Q: What are the target and the starting binder?

A: The target is bacterial Recombination protein U: MKPITHTELVELGYKWCLKRCGVAFKELKTTNKEIPDVIGFRSCNYTFLLEAKVSRSDFMVDKKKSFREQPEKGMGDFRFYITPKGLLTKEELPFKWGLIEVDSYNRMKTVYNPFGTGNIYSRWNKNEKNTEAESRIMYSVLRRLQEQKVIDTIYS

The binder begins as this 68-residue minibinder: MTLEEKVDRFDFKPGYEKVRDRVIERFREKHGDREVTDEDEPELFGLMLQAFDEVDEEEDERRFRRRR

Here is the predicted structure of the unmutated complex.
Amino acid sequence: MKPITHTELVELGYKWCLKRCGVAFKELKTTNKEIPDVIGFRSCNYTFLLEAKVSRSDFMVDKKKSFREQPEKGMGDFRFYITPKGLLTKEELPFKWGLIEVDSYNRMKTVYNPFGTGNIYSRWNKNEKNTEAESRIMYSVLRRLQEQKVIDTIYS
Amino acid sequence: MTLEEKVDRFDFKPGYEKVRDRVIERFREKHGDREVTDEDEPELFGLMLQAFDEVDEEEDERRFRRRR
Repeated sequence: MKPITHTELVELGYKWCLKRCGVAFKELKTTNKEIPDVIGFRSCNYTFLLEAKVSRSDFMVDKKKSFREQPEKGMGDFRFYITPKGLLTKEELPFKWGLIEVDSYNRMKTVYNPFGTGNIYSRWNKNEKNTEAESRIMYSVLRRLQEQKVIDTIYS
Repeated sequence: MTLEEKVDRFDFKPGYEKVRDRVIERFREKHGDREVTDEDEPELFGLMLQAFDEVDEEEDERRFRRRR
């Protein structure tokens, strides 16, 4: 059985996000410091951010990034790690981060959701976030569509 | 505003009516047919997240059986 790759996790996270969001993007490079593995946008300016980790060392490095140490500098209202089953426990997750596990059949299961229903999660528990960075993503996407001369398809 | 009106503002993609209906059903079971306000939005959104996870799991179970 081959270990799941980072690229495969990103593809699965993209599918997970795109079900919940009207649009989603994989590893989109912009002028922002943060480059999410997946970011999804819903109506009403709600966003989902996913970070794929295939090793514990990558998780430990991620925790040290400036926009993780100062979480209001990061993107995403609802933030999740997506990992192979058993890589992380919910007790080691940063505050207001969820966990999606992927099993050997590539089935995704949200195993921890600090934003859902339940005790403290029945209240609005989204993250403070860097809305300017999210706006730069949307501008960058629209600009690329304009330059590729496909933006006019929105008028159909 | 009605529960349906509020949930419809979540702008579900076509094909996700099962998720929409499940959110409405569960909120109504708990709170009845009262009017909803913006104060209900965190609970409704939480129900939506839960409903998506459940529908994903149900779809995965169906695919698993078909591939057998």

Q: What is the site like?

A: The target offers basic side chains (K19, R20, R42, R107), aromatic strand residues (Y46, F48, F78) and a loop bearing N113 and F115. The binder meets it mainly with helix 3, helped by the end of helix 1 and the following loop. All structures and binding outcomes here are computed, and none comes from an assay.

Q: The binder's E59, in helix 3, forms a salt bridge with the target's K19. What does E59->R do?

A: It is predicted to be neutral, so the starting design remains the incumbent. Arginine finds no lasting partner, suggesting that this bridge is dispensable.

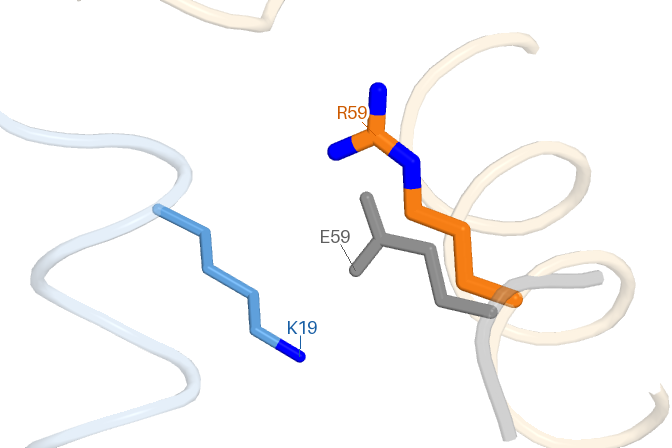
E59->R beside the target's K19, with the old side chain gray, the new one orange and target residues blue. The close-ups each come from a single predicted structure, whose polar contacts are dashed; the description keeps to bonds found in a majority of the models.

Q: The binder's P42, early in helix 3, rests against the target's R123 and W124. How about P42->E?

A: Predicted affinity falls. Glutamate keeps R123 and pairs with the target's K126, but both it and the binder's F45 lose W124. The new salt bridge apparently cannot replace that nonpolar packing.

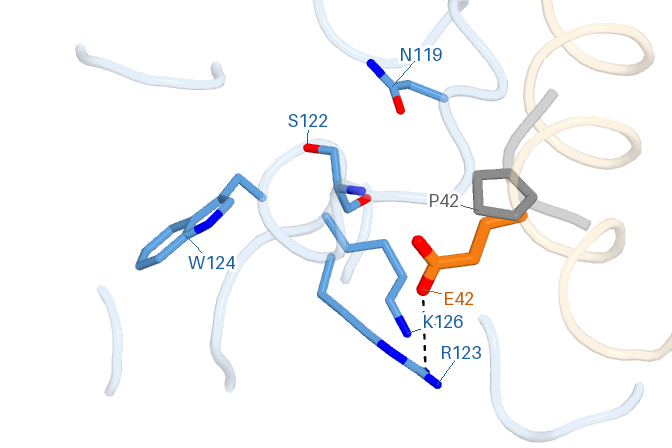
P42->E with the target's R123, W124 and K126.

Q: F52, in the binder's helix 3, lies against the target's K19 and R20. And F52->I?

A: That is computed to be strongly unfavorable. Isoleucine reaches only R20, and farther along the helix the binder loses the target's Y46 hydrogen bond and W124 packing. A broad ring probably covers the two long basic side chains better and keeps the helix seated.

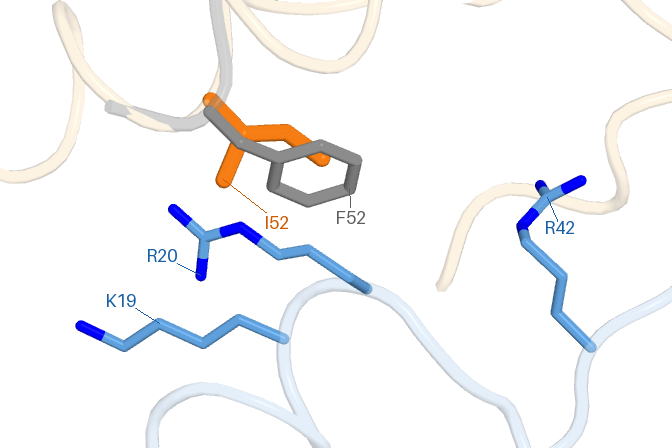
F52->I with the target's K19, R20 and R42.

Q: The binder's L49, in the same helix, touches the target's F48 and F115. What follows from L49->H?

A: The swap is predicted to boost binding, and this mutant becomes the incumbent. Histidine keeps both partners, adds the target's F78 and hydrogen-bonds to its N113. The binder's D53 also bonds to N113, and its E57 pairs with the target's K109. A polar ring seems to suit an aromatic patch with an amide at its edge.

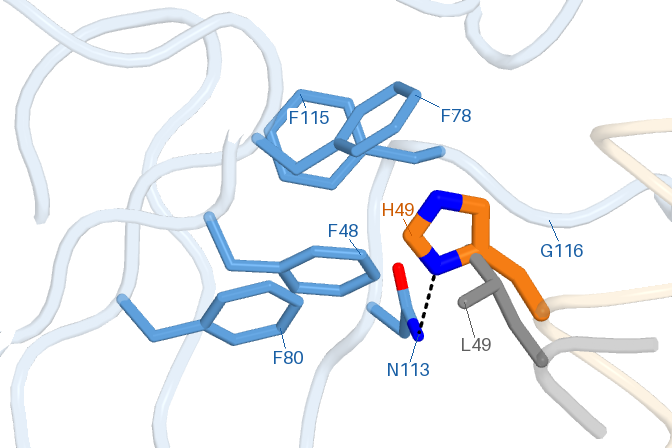
L49->H among the target's F48, F78, N113 and F115.

Q: What about T37->D, at a binder loop position with no stable target contact?

A: Predicted affinity holds steady and the swap is dropped. Aspartate does not engage the target either.

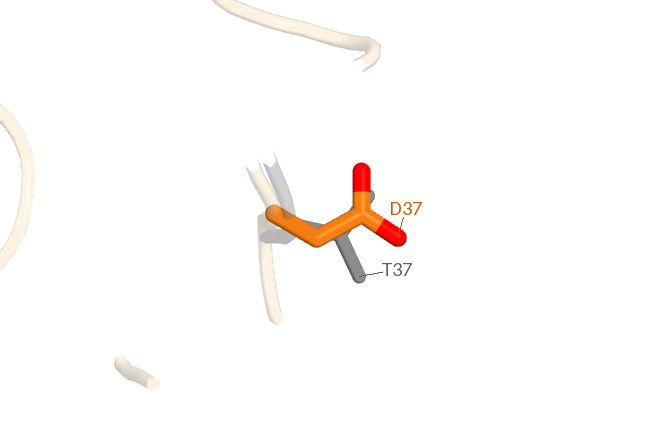
T37->D, with no target residue near enough to draw.

Q: Consider D11->H, D53->L and D60->Q together. The binder's loop residue D11 grazes the target's S43, and D60 in helix 3 grazes R107 and M108. D53 forms a salt bridge with the target's R20 and hydrogen bonds with T110 and N113.

A: The mutant is predicted to be severely deleterious, and no reliable bound arrangement emerges. Leucine cannot make any of D53's polar bonds, so it is the natural suspect, but the swaps are not separated.

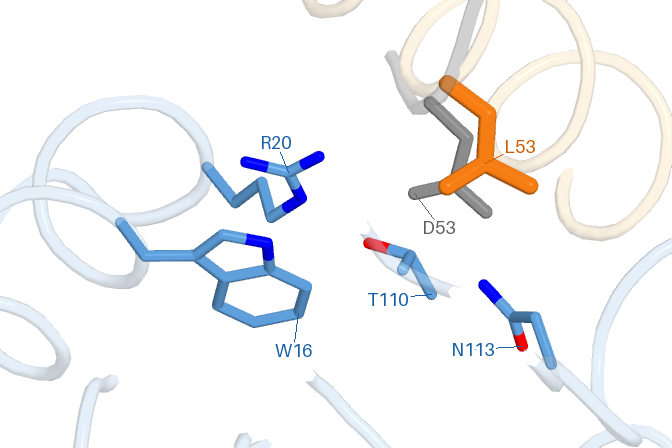
D53->L laid onto the earlier design's pose, with the target's W16, R20, T110 and N113.

Q: The binder's Y16, in the loop after helix 1, leans on the target's K19. How does Y16->N fare?

A: Predicted affinity rises, making this the incumbent. Asparagine hydrogen-bonds to the K19 backbone, while the binder's K13 gains a bond to the backbone of the target's C21. The small amide may let the loop settle against exposed main chain.

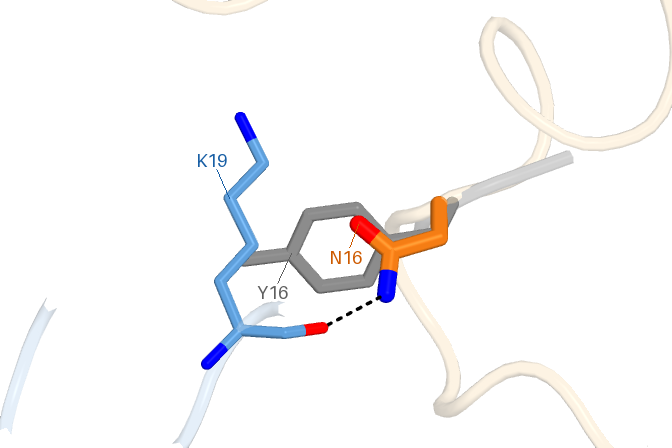
Y16->N beside the target's K19.

Q: F64, late in the binder's helix 3, sits against the target's R107. What does F64->Y change?

A: The swap is predicted to be neutral and is not kept. Tyrosine lies on R107 too, and its hydroxyl seems to add nothing.

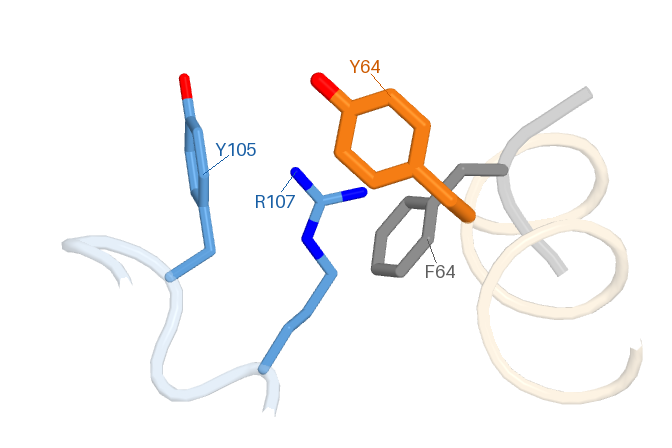
F64->Y with the target's Y105 and R107.

Q: The binder's T37 still lacks a target partner. What does T37->D do in this incumbent?

A: Predicted binding is again about the same, and threonine stays. Aspartate remains unengaged, though the binder's F45 picks up the target's F78.

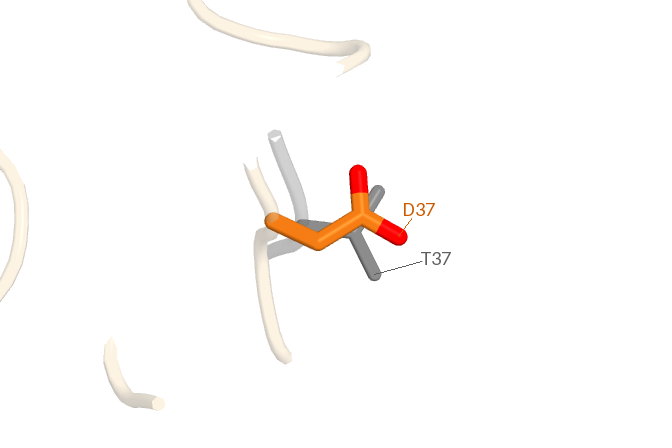
T37->D, with no target residue in drawing range.

Q: And E39->K, where the binder's helix 3 has no regular contact with the target?

A: The charge reversal is computed to be neutral and is set aside. Lysine finds no partner either, which probably explains the tolerance.

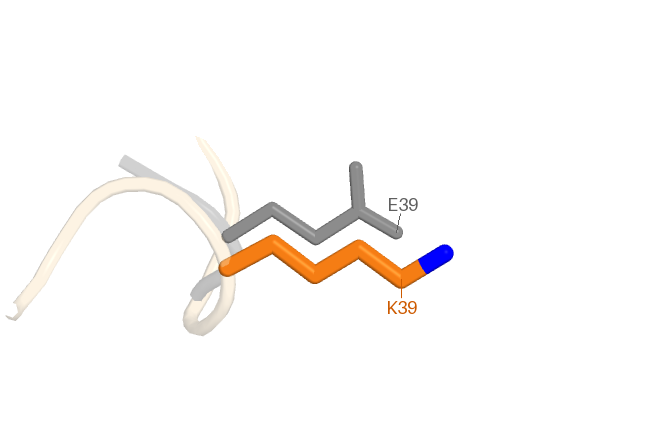
E39->K, with no target residue close enough to show.

Q: F10, in the binder's helix 1, makes backbone hydrogen bonds with the target's R42 and S43. What about F10->I?

A: Predicted affinity barely moves, so the incumbent stands. Isoleucine retains the R42 bond, though not the one to S43. Main-chain bonding plausibly has little need of the ring.

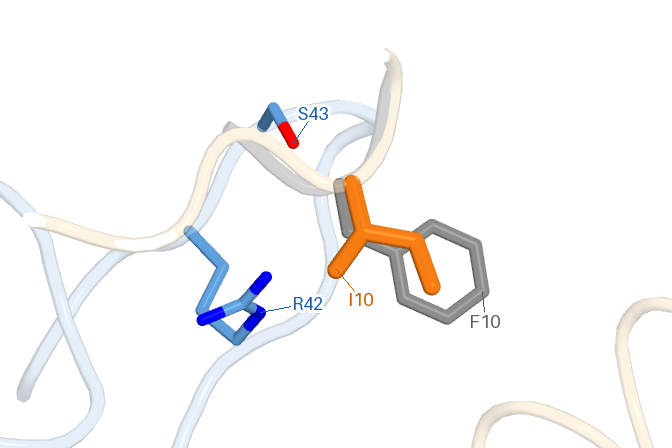
F10->I with the target's R42 and S43.

Q: The binder's D11 only brushes the target's S43. How does D11->E compare?

A: It is predicted to be neutral and is not adopted. The longer side chain rests on S43, but a small serine probably offers little surface to bury.

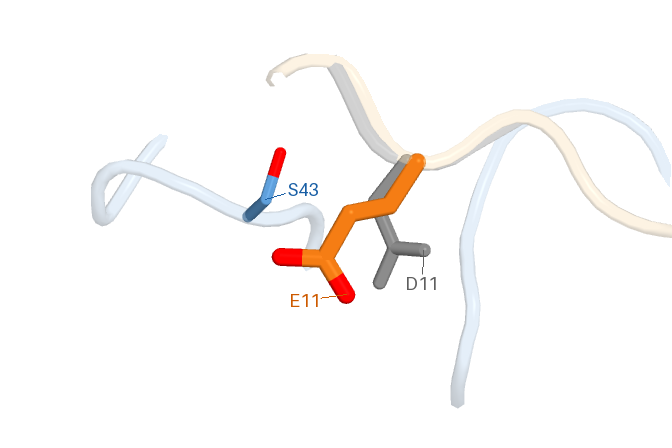
D11->E beside the target's S43.

Q: Take G46->S, D53->N and E59->D in the binder's helix 3. G46 skims the target's F115 and G116, D53 bonds to R20, T110 and N113, and E59 pairs with K19.

A: Together they are predicted to diminish binding. Serine bonds to the backbone of the target's G118, and D59 keeps K19. N53 holds T110 but loses R20 and N113, and the binder's E57 parts from the target's K109. Removing the charge at 53 is a plausible cause, though it is not isolated.

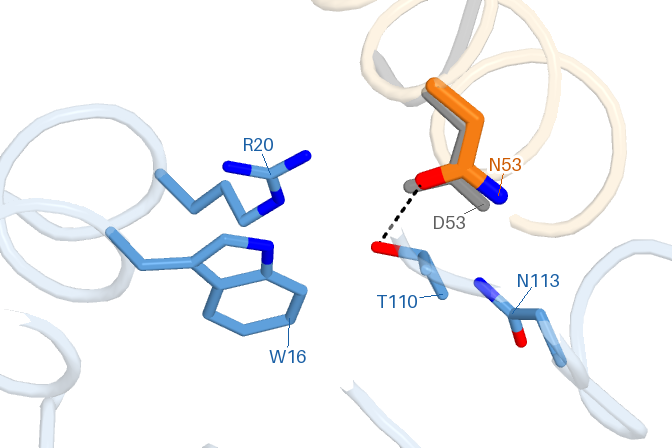
D53->N with the target's W16, R20, T110 and N113.

Q: What of F12->Y, E41->K and F64->S? The binder's loop residue F12 hardly reaches the target's R42. In helix 3, E41 hydrogen-bonds to the target's Y46 and touches W124, while F64 lies on R107.

A: Predicted affinity falls sharply. Y12 has no stable partner, K41 trades its predecessor's contacts for the target's C44, and S64 hydrogen-bonds to R107. The binder's H49 also loses the target's F78, although F45 packs more widely. Losing either the acid at 41 or the ring at 64 could contribute, but no single swap can be blamed.

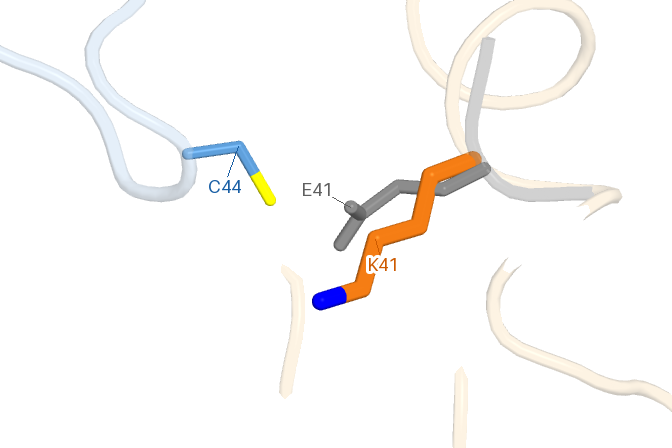
E41->K near the target's C44, with the old binder laid onto the new pose.

Q: The binder's D60 just grazes the target's M108. What happens with D60->F?

A: Computed binding is essentially unchanged, and aspartate stays. The ring settles on the target's R107 while the binder's E57 loses K109, so the effects may cancel or both be minor.

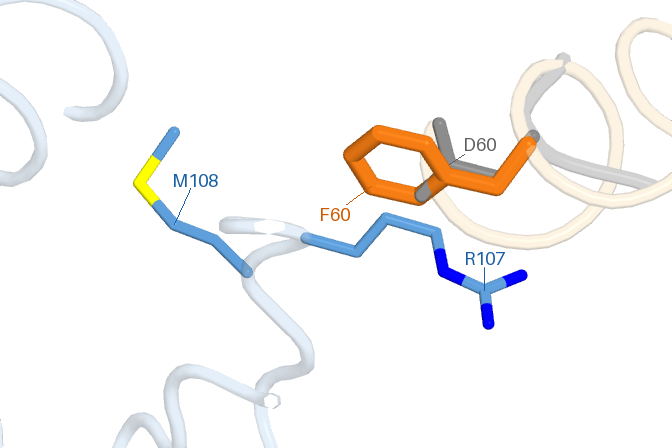
D60->F with the target's R107 and M108.

Q: How about F45->V, F64->Y and R65->G? In the binder's helix 3, F45 touches the target's Y46 and F64 touches R107. R65, in the tail, has no steady partner.

A: The combination is predicted to be beneficial and becomes the incumbent. Valine fits against the target's Y46 and F78, Y64 stays on R107, and G65 is unengaged. F64->Y alone is predicted to be neutral, which points toward the other swaps or their combination. Valine may fit the aromatic patch more easily, and dropping an arginine may help near a basic target.

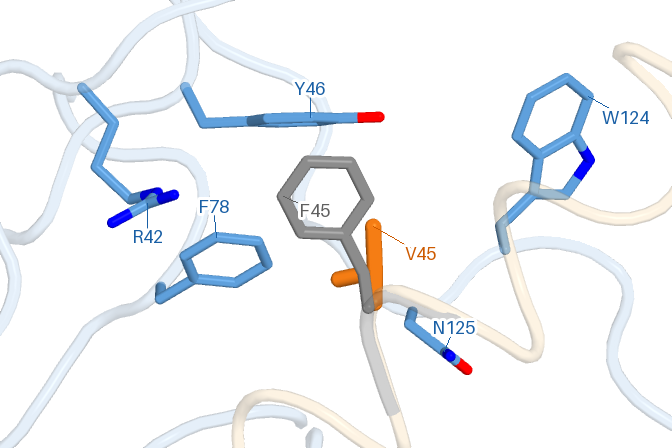
F45->V with the target's R42, Y46, F78, W124 and N125.

Q: Q50, in the binder's helix 3, touches the target's G116 and hydrogen-bonds to its backbone. And Q50->I?

A: The predicted effect is neutral, so glutamine remains. Isoleucine keeps the packing without the bond, suggesting that the bond contributes little on balance.

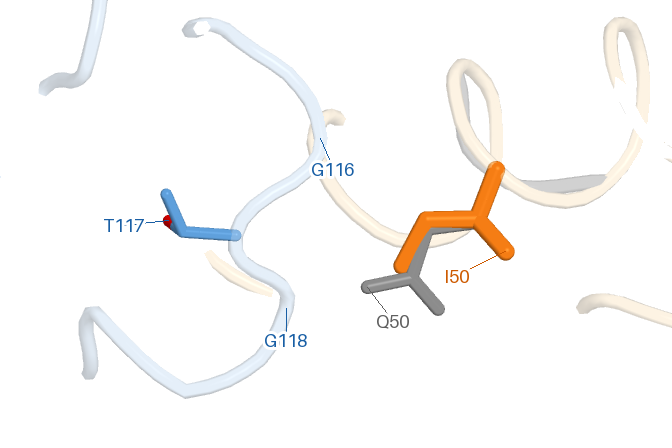
Q50->I beside the target's G116, T117 and G118.

Q: Now take K13->P, H49->N and Y64->R. The binder's K13 bonds to the backbone of the target's L18 and C21. H49 touches the target's F48, F78, N113 and F115, and Y64 lies on R107.

A: This mutant is computed to be unfavorable and is discarded. Proline touches the target's R20 and C21 but cannot donate hydrogen bonds. N49 retains only F115, and R64 puts a positive charge next to R107. The binder's F52 also slips off the target's K19. Any of the swaps could be responsible.

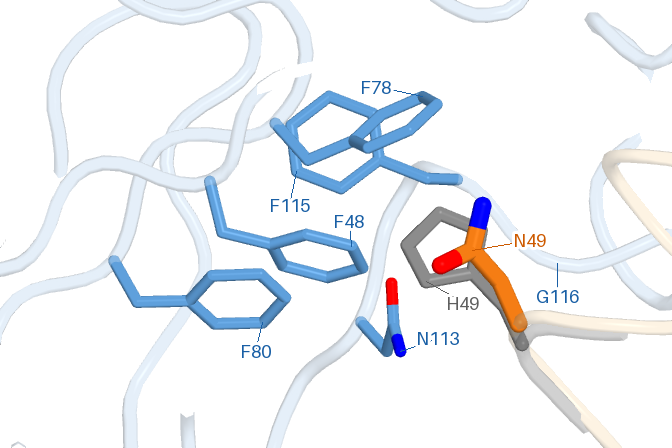
H49->N with the target's F48, F78, N113 and F115.

Q: Which design comes out best overall?

A: The one carrying Y16->N, F45->V, L49->H, F64->Y and R65->G. Its modelled interface is confident, and its predicted binding is far better than the starting design's. Its sequence is: MTLEEKVDRFDFKPGNEKVRDRVIERFREKHGDREVTDEDEPELVGLMHQAFDEVDEEEDERRYGRRR

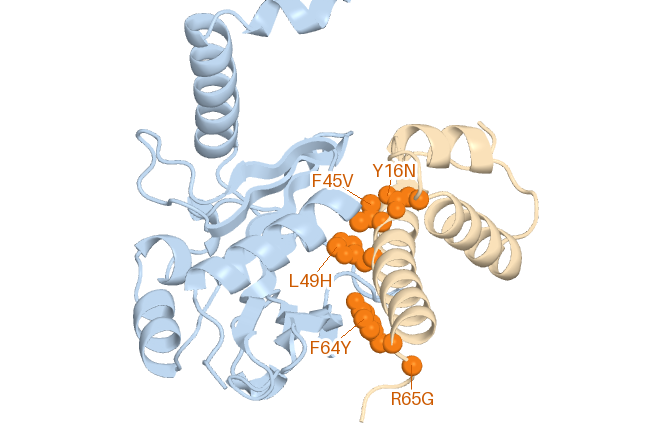
The final complex, with the target pale blue, the binder pale orange and side chains that differ from the start as orange spheres.

Q: So what does this target want from a binder?

A: The predictions favor a helix that presents histidine at 49 to the target's aromatic patch and N113, phenylalanine at 52 across K19 and R20, and proline at 42 against R123. In the adjoining binder loop, they favor asparagine at 16 bonding to the target's backbone.

With less certainty, because the evidence comes from combined swaps, they favor aspartate at 53 for the target's R20, T110 and N113, glutamate at 41 for Y46, compact valine at 45, a hydrogen-bond donor at 13 and an aromatic ring at 64 against R107. Binder positions 10, 11, 37, 39, 50, 59 and 60 tolerate the individual swaps tried.

The predictions argue against replacing the ring at 52 with isoleucine or trading the packing at 42 for a salt bridge. More tentatively, they discourage removing the charge at 53 or placing positive residues at 41 and 64.